# A minibinder against a bacterial chemotaxis protein

Target sequence: MRARAAEVSRLFEDGVRSGRITMAALFSADYAPVPGSNPPQFAPPFVAFTDAVLPPVLEGALRLGENVVFCAAVNRDGFLPTHNRKFSQAQGPDPVKNAALSRNRRFFDDRVGLAAGRSTAPFLIQAYRRDMGGGAFATMKDISAPIIVQGRHWGGLRIGYRAETVRLGLERAA

Starting binder: DAEKENRIIAFLENELEILLEQVYEKFGVSVILIAQPGDKGDMLLSFDPQQPVSEETYQAVRAFIKENSPGFLRAAEAERNS

Co-folded model of the target and the binder:
């Protein structure tokens, strides 16, 4: 986990050093809306850069284990500029499909997402229940580590896992 | 030691999964469990309810988590009043 966040930090620092992006652009809060997007998508000045450099790291993380659901970076505002390819589909006319498959360039600023984006701890582990529908639920696990660029905290790299086993009523058997 | 850290993380993830299920079974409350390293080489544990709960339920859940967390995890104060 931390090694992948450090690689992202190096990619961002390399971009700044080479002049492909400035520190000001990388840390910009200028979230220009993408016209016609539903759910809303945004194009801050750094999104083209992250789309160029992140995918090899993010896709590589999916191969870490069978239960890995996603890997993505979020900044301190909970903004996720670049996602895994499977969650970066172009938006179409169905907003339900868009919400499921067009997850890049969106805010995920719920408690889990903001904690991951704002934590400066060496790593952060979060576990929570998610209703999967049909009377089933899953335990979700999220591990994150900070992305640091020239000593400034940018956000965190997240890896989300699904628990292998659904546990129903085990405590009651005792 | 990266290998030792990975084993600790895997252990913690499993323990958090078990604790999460126990909280739900006992109180009907869904929580986010949060673990992170402390500054003394220990682990800090905190939680946040995923739904509104009464102060009484919050404190009961907090006490349960503290009693049923692994011995090397410190029960962390969940932010209730800033």
């Amino acid at each position: 986990m931390r090694a992948r966040a450090a690689e992202v930090s190096r990619l961002f620092e390399d971009g700044v050093r080479s002049g492909r992006i400035t520190m000001a652009a990388l840390f910009s809060a200028d979230y220009a809306p993408v016209p016609g997007s539903n759910p809303p998508q945004f194009a801050p000045p750094f999104v083209a850069f992250t789309d160029a450099v992140l995918p090899p790291v993010l896709e590589g993380a999916l191969r870490l284990g069978e239960n890995v659901v996603f890997c993505a970076a979020v900044n301190r505002d909970g903004f996720l500029p670049t996602h895994n390819r499977k969650f970066s589909q172009a938006q179409g006319p169905d907003p339900v499909k868009n919400a499921a498959l067009s997850r890049n360039r969106r805010f995920f600023d719920d408690r889990v997402g903001l904690a991951a984006g704002r934590s400066t701890a060496p790593f952060l582990i979060q576990a929570y229940r998610r209703d999967m529908g049909g009377g089933a639920f899953a335990t979700m696990k999220d591990i994150s580590a900070p992305i640091i660029v020239q000593g400034r905290h940018w956000g965190g790299l997240r890896i989300g896992y699904r628990a292998e086993t659904v546990r129903l009523g085990l405590e009651r058997a005792a | 030691d990266a290998e030792k850290e990975n084993r600790i993380i895997a252990f913690l993830e499993n323990e958090l999964e078990i604790l999460l299920e126990q909280v739900y079974e006992k109180f009907g409350v869904s929580v986010i469990l949060i673990a992170q390293p402390g500054d003394k080489g220990d682990m800090l544990l905190s939680f946040d309810p995923q739904q509104p709960v009464s102060e009484e339920t919050y404190q009961a859940v907090r006490a349960f988590i503290k009693e049923n967390s692994p011995g090397f995890l410190r029960a962390a104060e969940a932010e209730r009043n800033s």

The binder's first helix lies across a target β-sheet, from Phe123 to Arg129 and over Thr139, Lys141 and Ile143. The binder's first strand pairs with the backbone of target Ile125 and Ala127. Target Arg2 and all residues numbered above 100 belong to the chemotaxis protein, and the rest to the binder.

All structures and binding changes here come from computation, not experiment. Each variant is built on, and compared with, the best design so far, called the template.

## The long helix and its neighboring strand

Variant 1 changes tyrosine 24 to phenylalanine and proline 37 to glutamine. Tyr24 rests on target Arg129, and Pro37 on Pro122 and Phe123. The pair is expected to hurt. Both replacements keep those partners, so the contacts do not explain the loss.

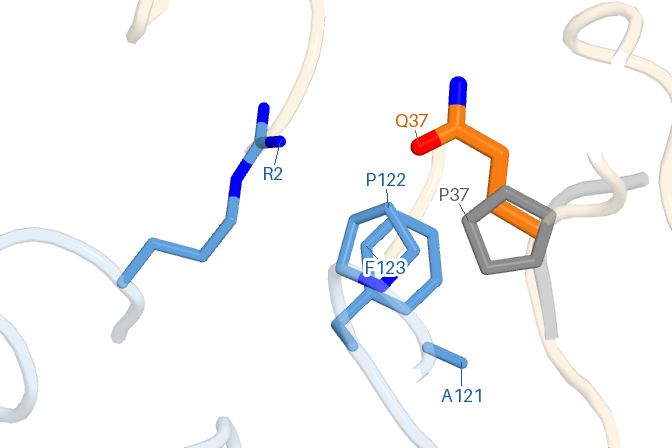
Proline 37 to glutamine near target Pro122 and Phe123, with the old side chain gray, the new one orange and the target blue. Only one of the repeated predictions is pictured each time, with dashes for its possible hydrogen bonds; the text counts only contacts that most of the models share.

Variant 2 changes isoleucine 9 to lysine, glutamate 21 to glutamine and alanine 35 to isoleucine. Ile9 packs against target Phe123, Ile125 and Ile143, Glu21 hydrogen-bonds to Thr139, and Ala35 pairs with the Ile125 backbone. Predicted binding hardly moves. Lys9 has no lasting contact and the Thr139 bond disappears, but Ile35 adds packing on Ile125, which may compensate.

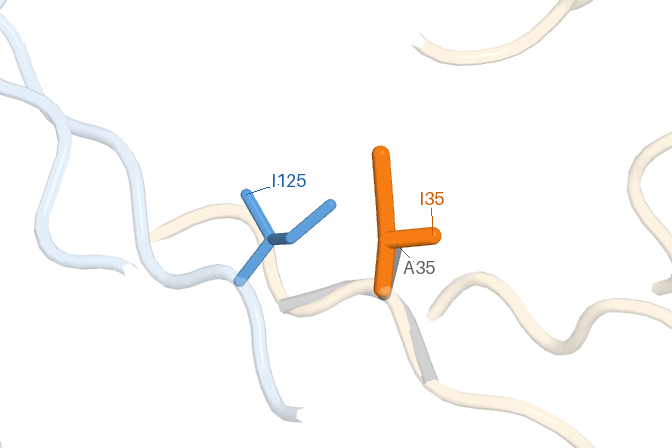
Alanine 35 to isoleucine beside target Ile125.

Variant 3 changes glutamate 17 to histidine, leucine 20 to glutamate and glutamate 21 to tryptophan. Glu17 forms a salt bridge with target Lys141, Leu20 covers Ala127 through Arg129, and Glu21 bonds to Thr139. These edits are predicted to destabilize the complex severely. His17 bonds to the Glu164 backbone and Glu20 pairs with Arg129, while Trp21 only grazes the target. The new polar contacts probably cannot repay the lost Lys141 bridge, Thr139 bond and leucine packing.

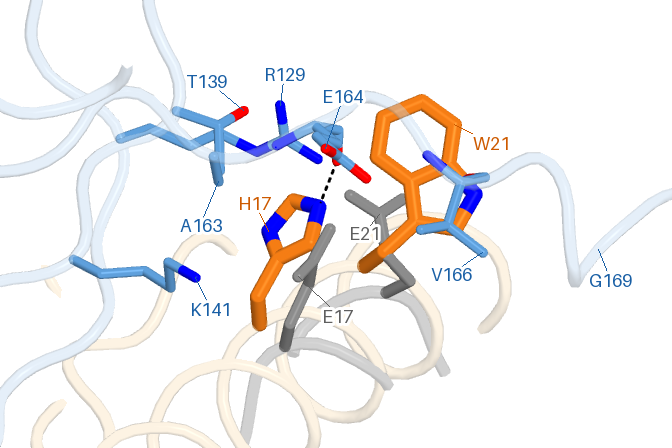
Glutamate 17 to histidine and glutamate 21 to tryptophan near target Arg129, Thr139, Lys141 and Glu164.

Variant 4 changes leucine 12 to phenylalanine and leucine 16 to serine, both at positions touching target Ile125. The exchange is predicted to be tolerated. Phe12 spreads across Ile125, Gln126 and Ala127 and makes a backbone bond to Lys141, perhaps offsetting the small Ser16 and the loss of Ile9's packing.

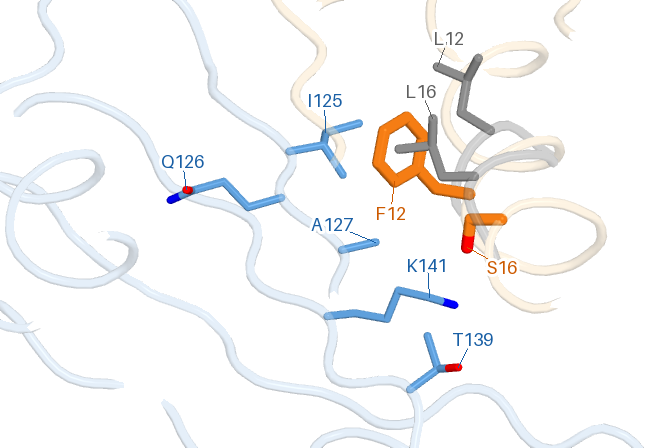
Leucine 12 to phenylalanine and leucine 16 to serine near target Ile125, Ala127 and Lys141, with the old binder laid onto the new pose.

Variant 5 changes leucine 16 to phenylalanine and proline 37 to valine, at contacts with target Ile125 and with Pro122 and Phe123, respectively. The result is predicted to be very damaging. No reliable binding arrangement emerges, so crowding at position 16 and loss of proline's rigidity remain only guesses.

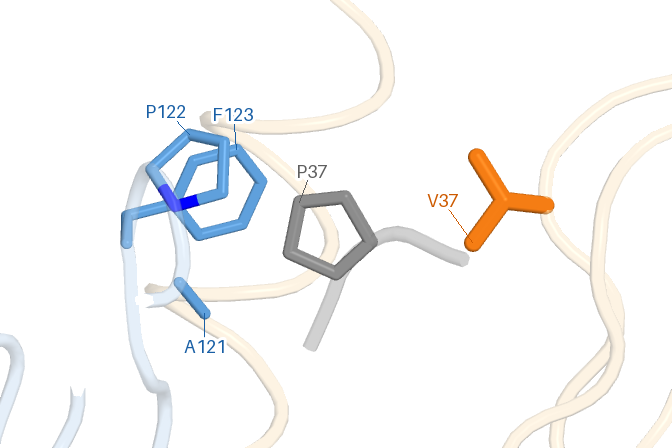
Proline 37 to valine near target Pro122 and Phe123, with the variant laid onto the template's pose.

Variant 6 changes leucine 12 to valine, serine 30 to alanine and valine 31 to methionine. Leu12 touches target Ile125, Ser30 hydrogen-bonds to Arg129, and Val31 brushes Ala127 through Arg129. They are expected neither to help nor to hurt. Val12 still reaches Ile125 and Met31 remains peripheral. Ala30 gives up the hydrogen bond, apparently at little cost.

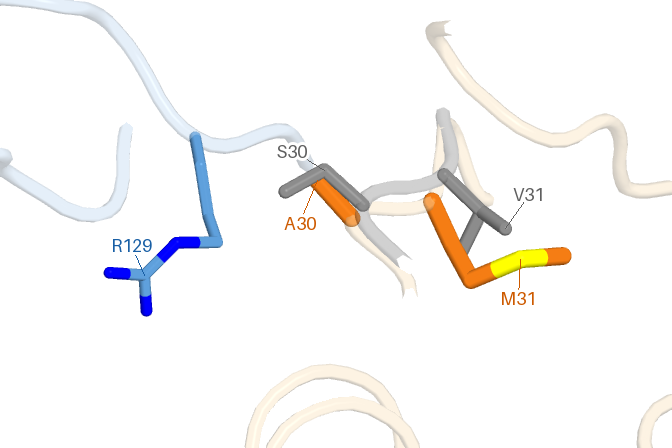
Valine 31 to methionine and serine 30 to alanine beside target Arg129.

Variant 7 changes glutamate 5 to lysine, asparagine 14 to glutamate and alanine 35 to phenylalanine. Glu5 bridges to target Arg2 and touches Phe123, Asn14 has no stable partner, and Ala35 pairs with Ile125. The combination is expected to hurt badly. Phe35 packs on Ile125, but Lys5 and Ile9 lose their hold, and Glu14 finds no partner. Repulsion from Arg2, or a bulky ring displacing the helix, could be responsible.

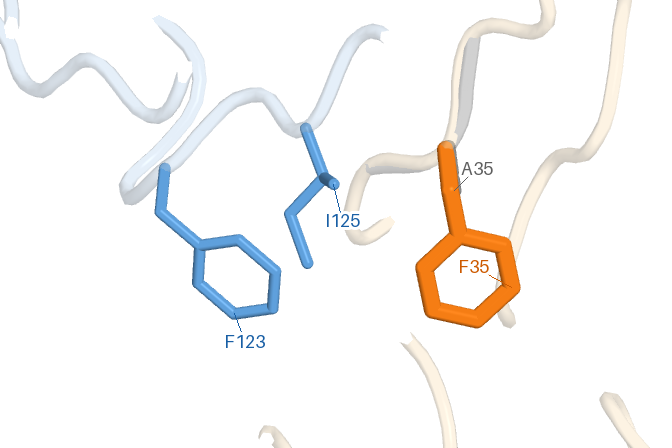
Alanine 35 to phenylalanine near target Phe123 and Ile125.

## The helix face over Lys141 and the strand along Gln126

Variant 8 changes glutamate 13 to methionine and serine 30 to asparagine. Glu13 lies against target Lys141, and Ser30 bonds to Arg129. Together they are predicted to stabilize the complex, and this variant becomes the template. Met13 reaches Ile125, Lys141, Asp142, Ile143 and Tyr161, a largely nonpolar patch that plausibly suits a flexible hydrophobic chain. Asn30 keeps the Arg129 bond and adds packing, so either edit may contribute.

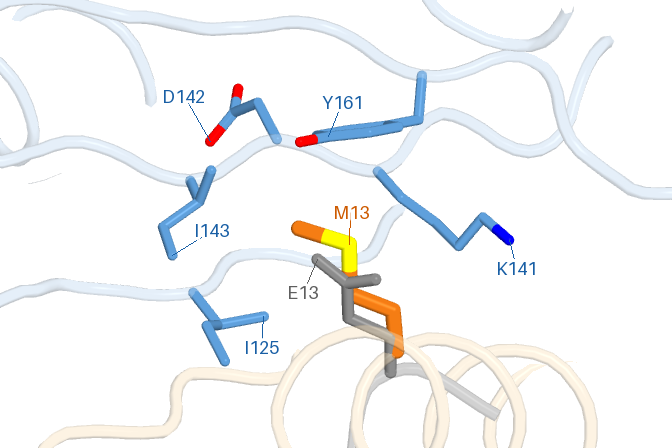
Glutamate 13 to methionine among target Ile125, Lys141, Asp142, Ile143 and Tyr161.

Variant 9 changes glutamate 17 to threonine and isoleucine 34 to lysine. Glu17 contacts target Thr139, Ala163 and its salt-bridge partner Lys141, while Ile34 touches Leu124. The predicted effect is neutral. Thr17 retains only Thr139, whereas Lys34 extends over Leu124 and Gln126, so a loss and a gain may cancel.

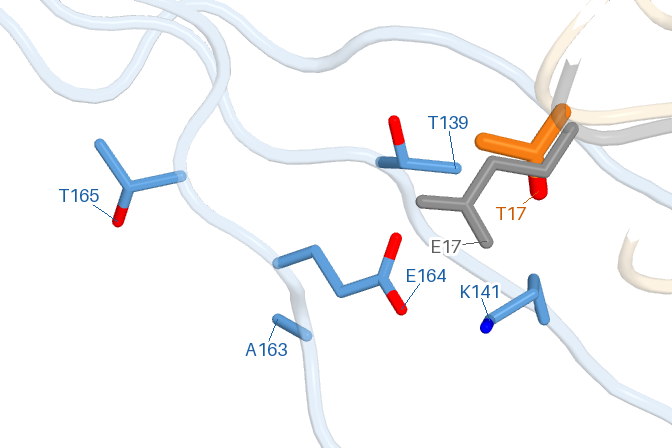
Glutamate 17 to threonine near target Thr139, Lys141 and Ala163.

Variant 10 changes isoleucine 9 to methionine, leucine 33 to tyrosine and glutamine 50 to arginine. Ile9 sits on target Phe123, Ile125 and Ile143, Leu33 pairs with the Ala127 backbone, and Gln50 skims Tyr128 and Arg129. A large destabilization is predicted. The binder shifts: Tyr33 faces Arg111, Val112 and Gln126, and Ile34 takes over the Ala127 pairing. Arg50 bridges to Asp131, but Met9 keeps only Ile143 and the Arg2 bridge breaks. The slipped strand likely misaligns the helix.

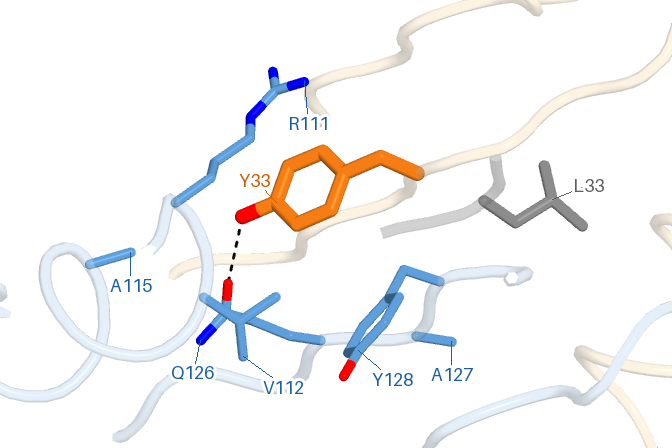
Leucine 33 to tyrosine near target Arg111, Val112, Gln126 and Ala127, with the old binder laid onto the new pose.

Variant 11 changes aspartate 1 to glutamate, isoleucine 34 to arginine and glutamine 50 to glutamate. Asp1 makes no regular contact, Ile34 touches target Leu124, and Gln50 lies loosely by Tyr128 and Arg129. This set is predicted to be advantageous and is carried forward. Arg34 packs along Leu124 and Gln126 and hydrogen-bonds to Gln126 and the Arg111 backbone. Since Glu1 and Glu50 add no contacts, arginine's long stem and polar tip are the likeliest, though unproven, source of the gain.

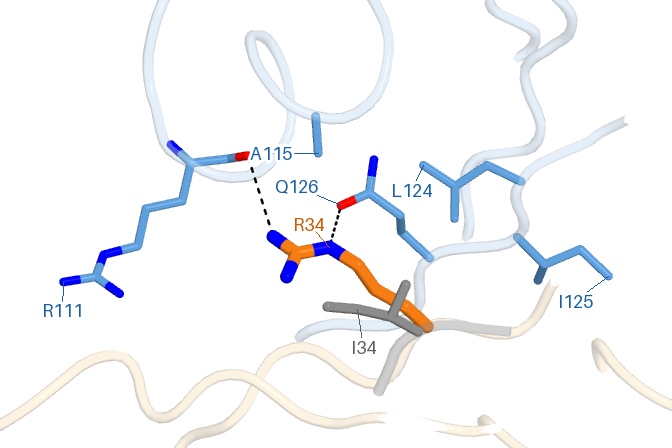
Isoleucine 34 to arginine among target Arg111, Leu124 and Gln126.

Variant 12 changes leucine 20, isoleucine 32 and arginine 34 each to tyrosine. Leu20 covers target Ala127 through Arg129, Ile32 touches Arg111, Val112, Gln126 and Tyr128, and Arg34 bonds to Arg111 and Gln126. The three rings are predicted to be highly damaging. All pack on the target, but Arg34's hydrogen bonds vanish, as do the bonds from Glu21 and Asn30 and the packing of Tyr24. The added bulk may prevent close seating.

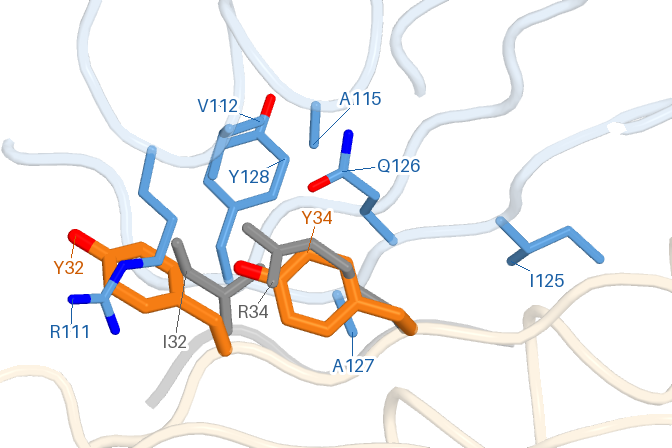
Isoleucine 32 and arginine 34 to tyrosine near target Arg111, Val112, Gln126 and Tyr128.

Variant 13 changes leucine 33 to lysine and arginine 34 to valine, at the backbone pairing with target Ala127 and the bonds to Arg111 and Gln126. This is expected to hurt greatly, and no trustworthy bound structure is found. Valine cannot make arginine's side-chain bonds, and lysine may put a charge in a sheltered position.

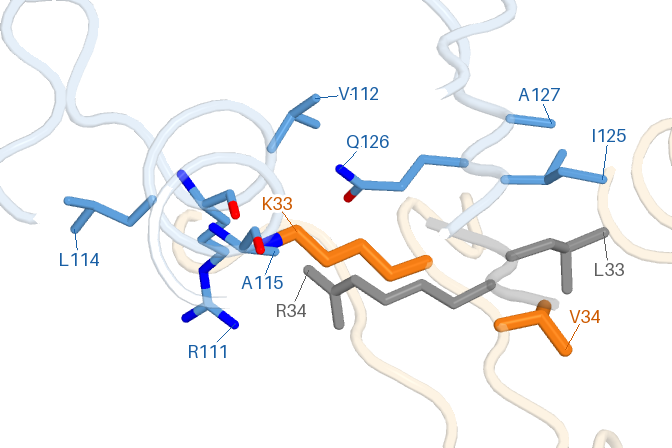
Arginine 34 to valine and leucine 33 to lysine near target Arg111, Gln126 and Ala127, with the variant laid onto the template's pose.

## Contacts around Arg111, Ile125 and Lys141

Variant 14 changes glutamate 17 to leucine and proline 49 to arginine. Glu17 bridges to target Lys141, and the Pro49 backbone bonds to Arg111. The edits are predicted to destabilize the complex. Leu17 packs on Thr139 and Lys141 without pairing charges, and Arg49 loses the backbone bond. Since variant 9 tolerates losing the bridge, placing a positive charge beside Arg111 may be part of the cost.

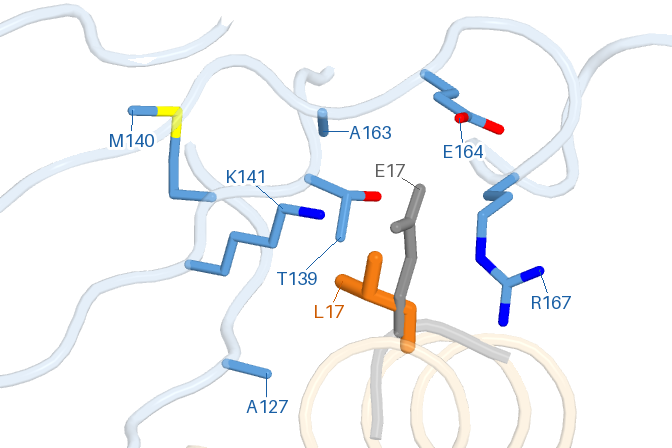
Glutamate 17 to leucine near target Thr139, Lys141 and Ala163.

Variant 15 changes methionine 13 to isoleucine and leucine 33 to methionine. Met13 spans target Ile125, Lys141, Ile143 and Tyr161, and Leu33 pairs with Ala127. The prediction is that they hurt. Met33 preserves the pairing, but Ile13 touches only Lys141, suggesting that this site needs reach as well as hydrophobicity. Pro49 also loses its Arg111 bond, though Glu17 gains a bridge to Arg167.

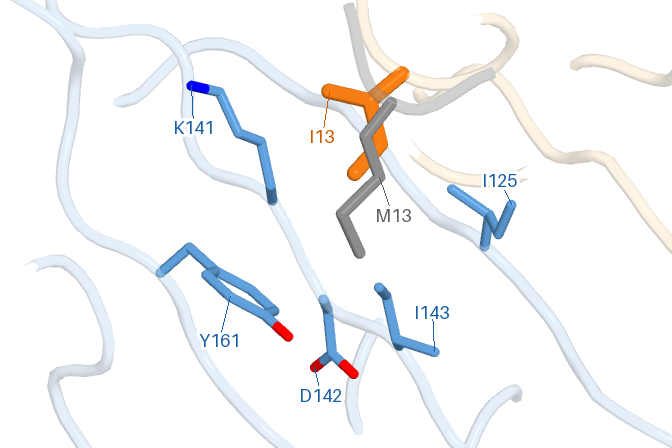
Methionine 13 to isoleucine near target Ile125, Lys141, Ile143 and Tyr161.

Variant 16 changes alanine 35 and proline 49 each to valine. Their backbones bond to target Ile125 and Arg111, respectively. The pair is expected to help and enters the template. Both bonds persist, Arg34 gains Ala115 and Asp48 packs on Arg111, while a few contacts lapse, including Glu21 with Thr139. The contacts offer no clear explanation, but valine favors β-strands and may steady both.

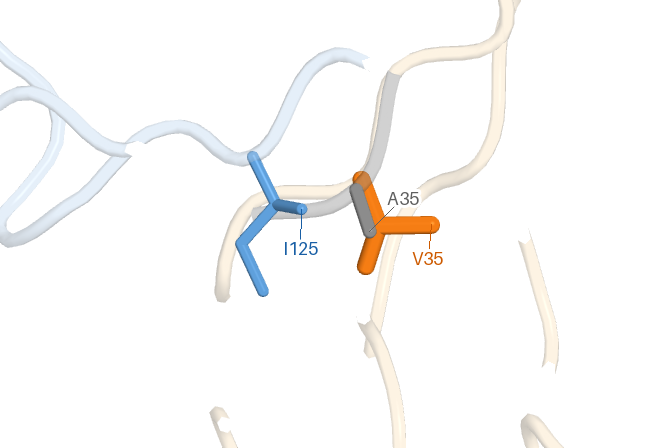
Alanine 35 to valine beside target Ile125.

Variant 17 changes asparagine 14 to aspartate and glutamate 15 to glutamine. Asn14 grazes target Val166 and Leu168, and Glu15 has no consistent partner. Both together are predicted to be tolerated, without benefit. Gln15 stays free, and Asp14 bridges to Lys141, perhaps redundantly, since Glu17 already does so.

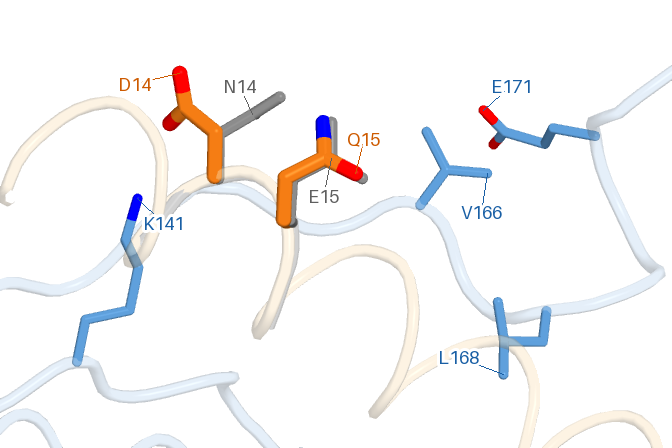
Asparagine 14 to aspartate and glutamate 15 to glutamine near target Lys141, Val166 and Leu168.

## What the target asks of a binder

The best design is variant 16, which combines Glu1, Met13, Asn30, Arg34, Val35, Val49 and Glu50. Its interface is modelled with confidence, and it is predicted to bind far better than the start.

Final binder: EAEKENRIIAFLMNELEILLEQVYEKFGVNVILRVQPGDKGDMLLSFDVEQPVSEETYQAVRAFIKENSPGFLRAAEAERNS

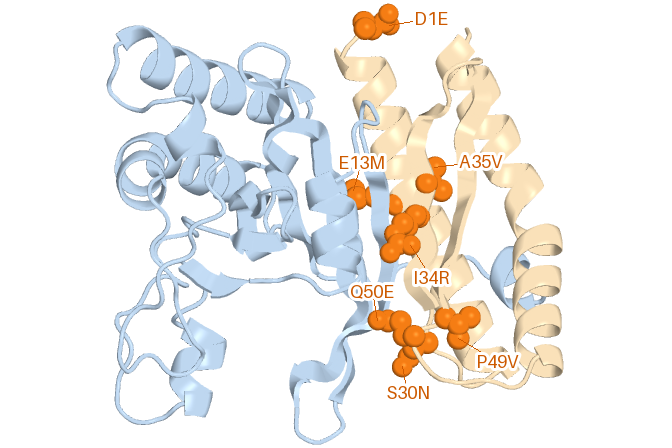
The final complex, with the target pale blue, the binder pale orange and side chains that differ from the start as orange spheres.

The predictions favor a strand held in register, with binder Leu33 and Val35 paired to target Ala127 and Ile125, flanked by Ile32 and Pro37. Position 34 suits arginine, which both packs and hydrogen-bonds between target Arg111 and Gln126. Valine at 49 keeps the backbone bond to Arg111, and Asn30 meets Arg129.

On the helix, they favor nonpolar cover from positions 9, 12, 16 and 20, with some freedom at the first three, and a long, flexible methionine at 13 reaching toward target Tyr161. Glutamates at 5 and 17 complement Arg2 and Lys141, although an extra salt bridge brings no predicted gain.

The edits to avoid, each seen only in combination, are aromatic rings at strand positions 32 through 35, replacement of Leu20, Leu33 or Pro37, shortening of Met13, and positive charges facing target Arg2 or Arg111 from positions 5 and 49.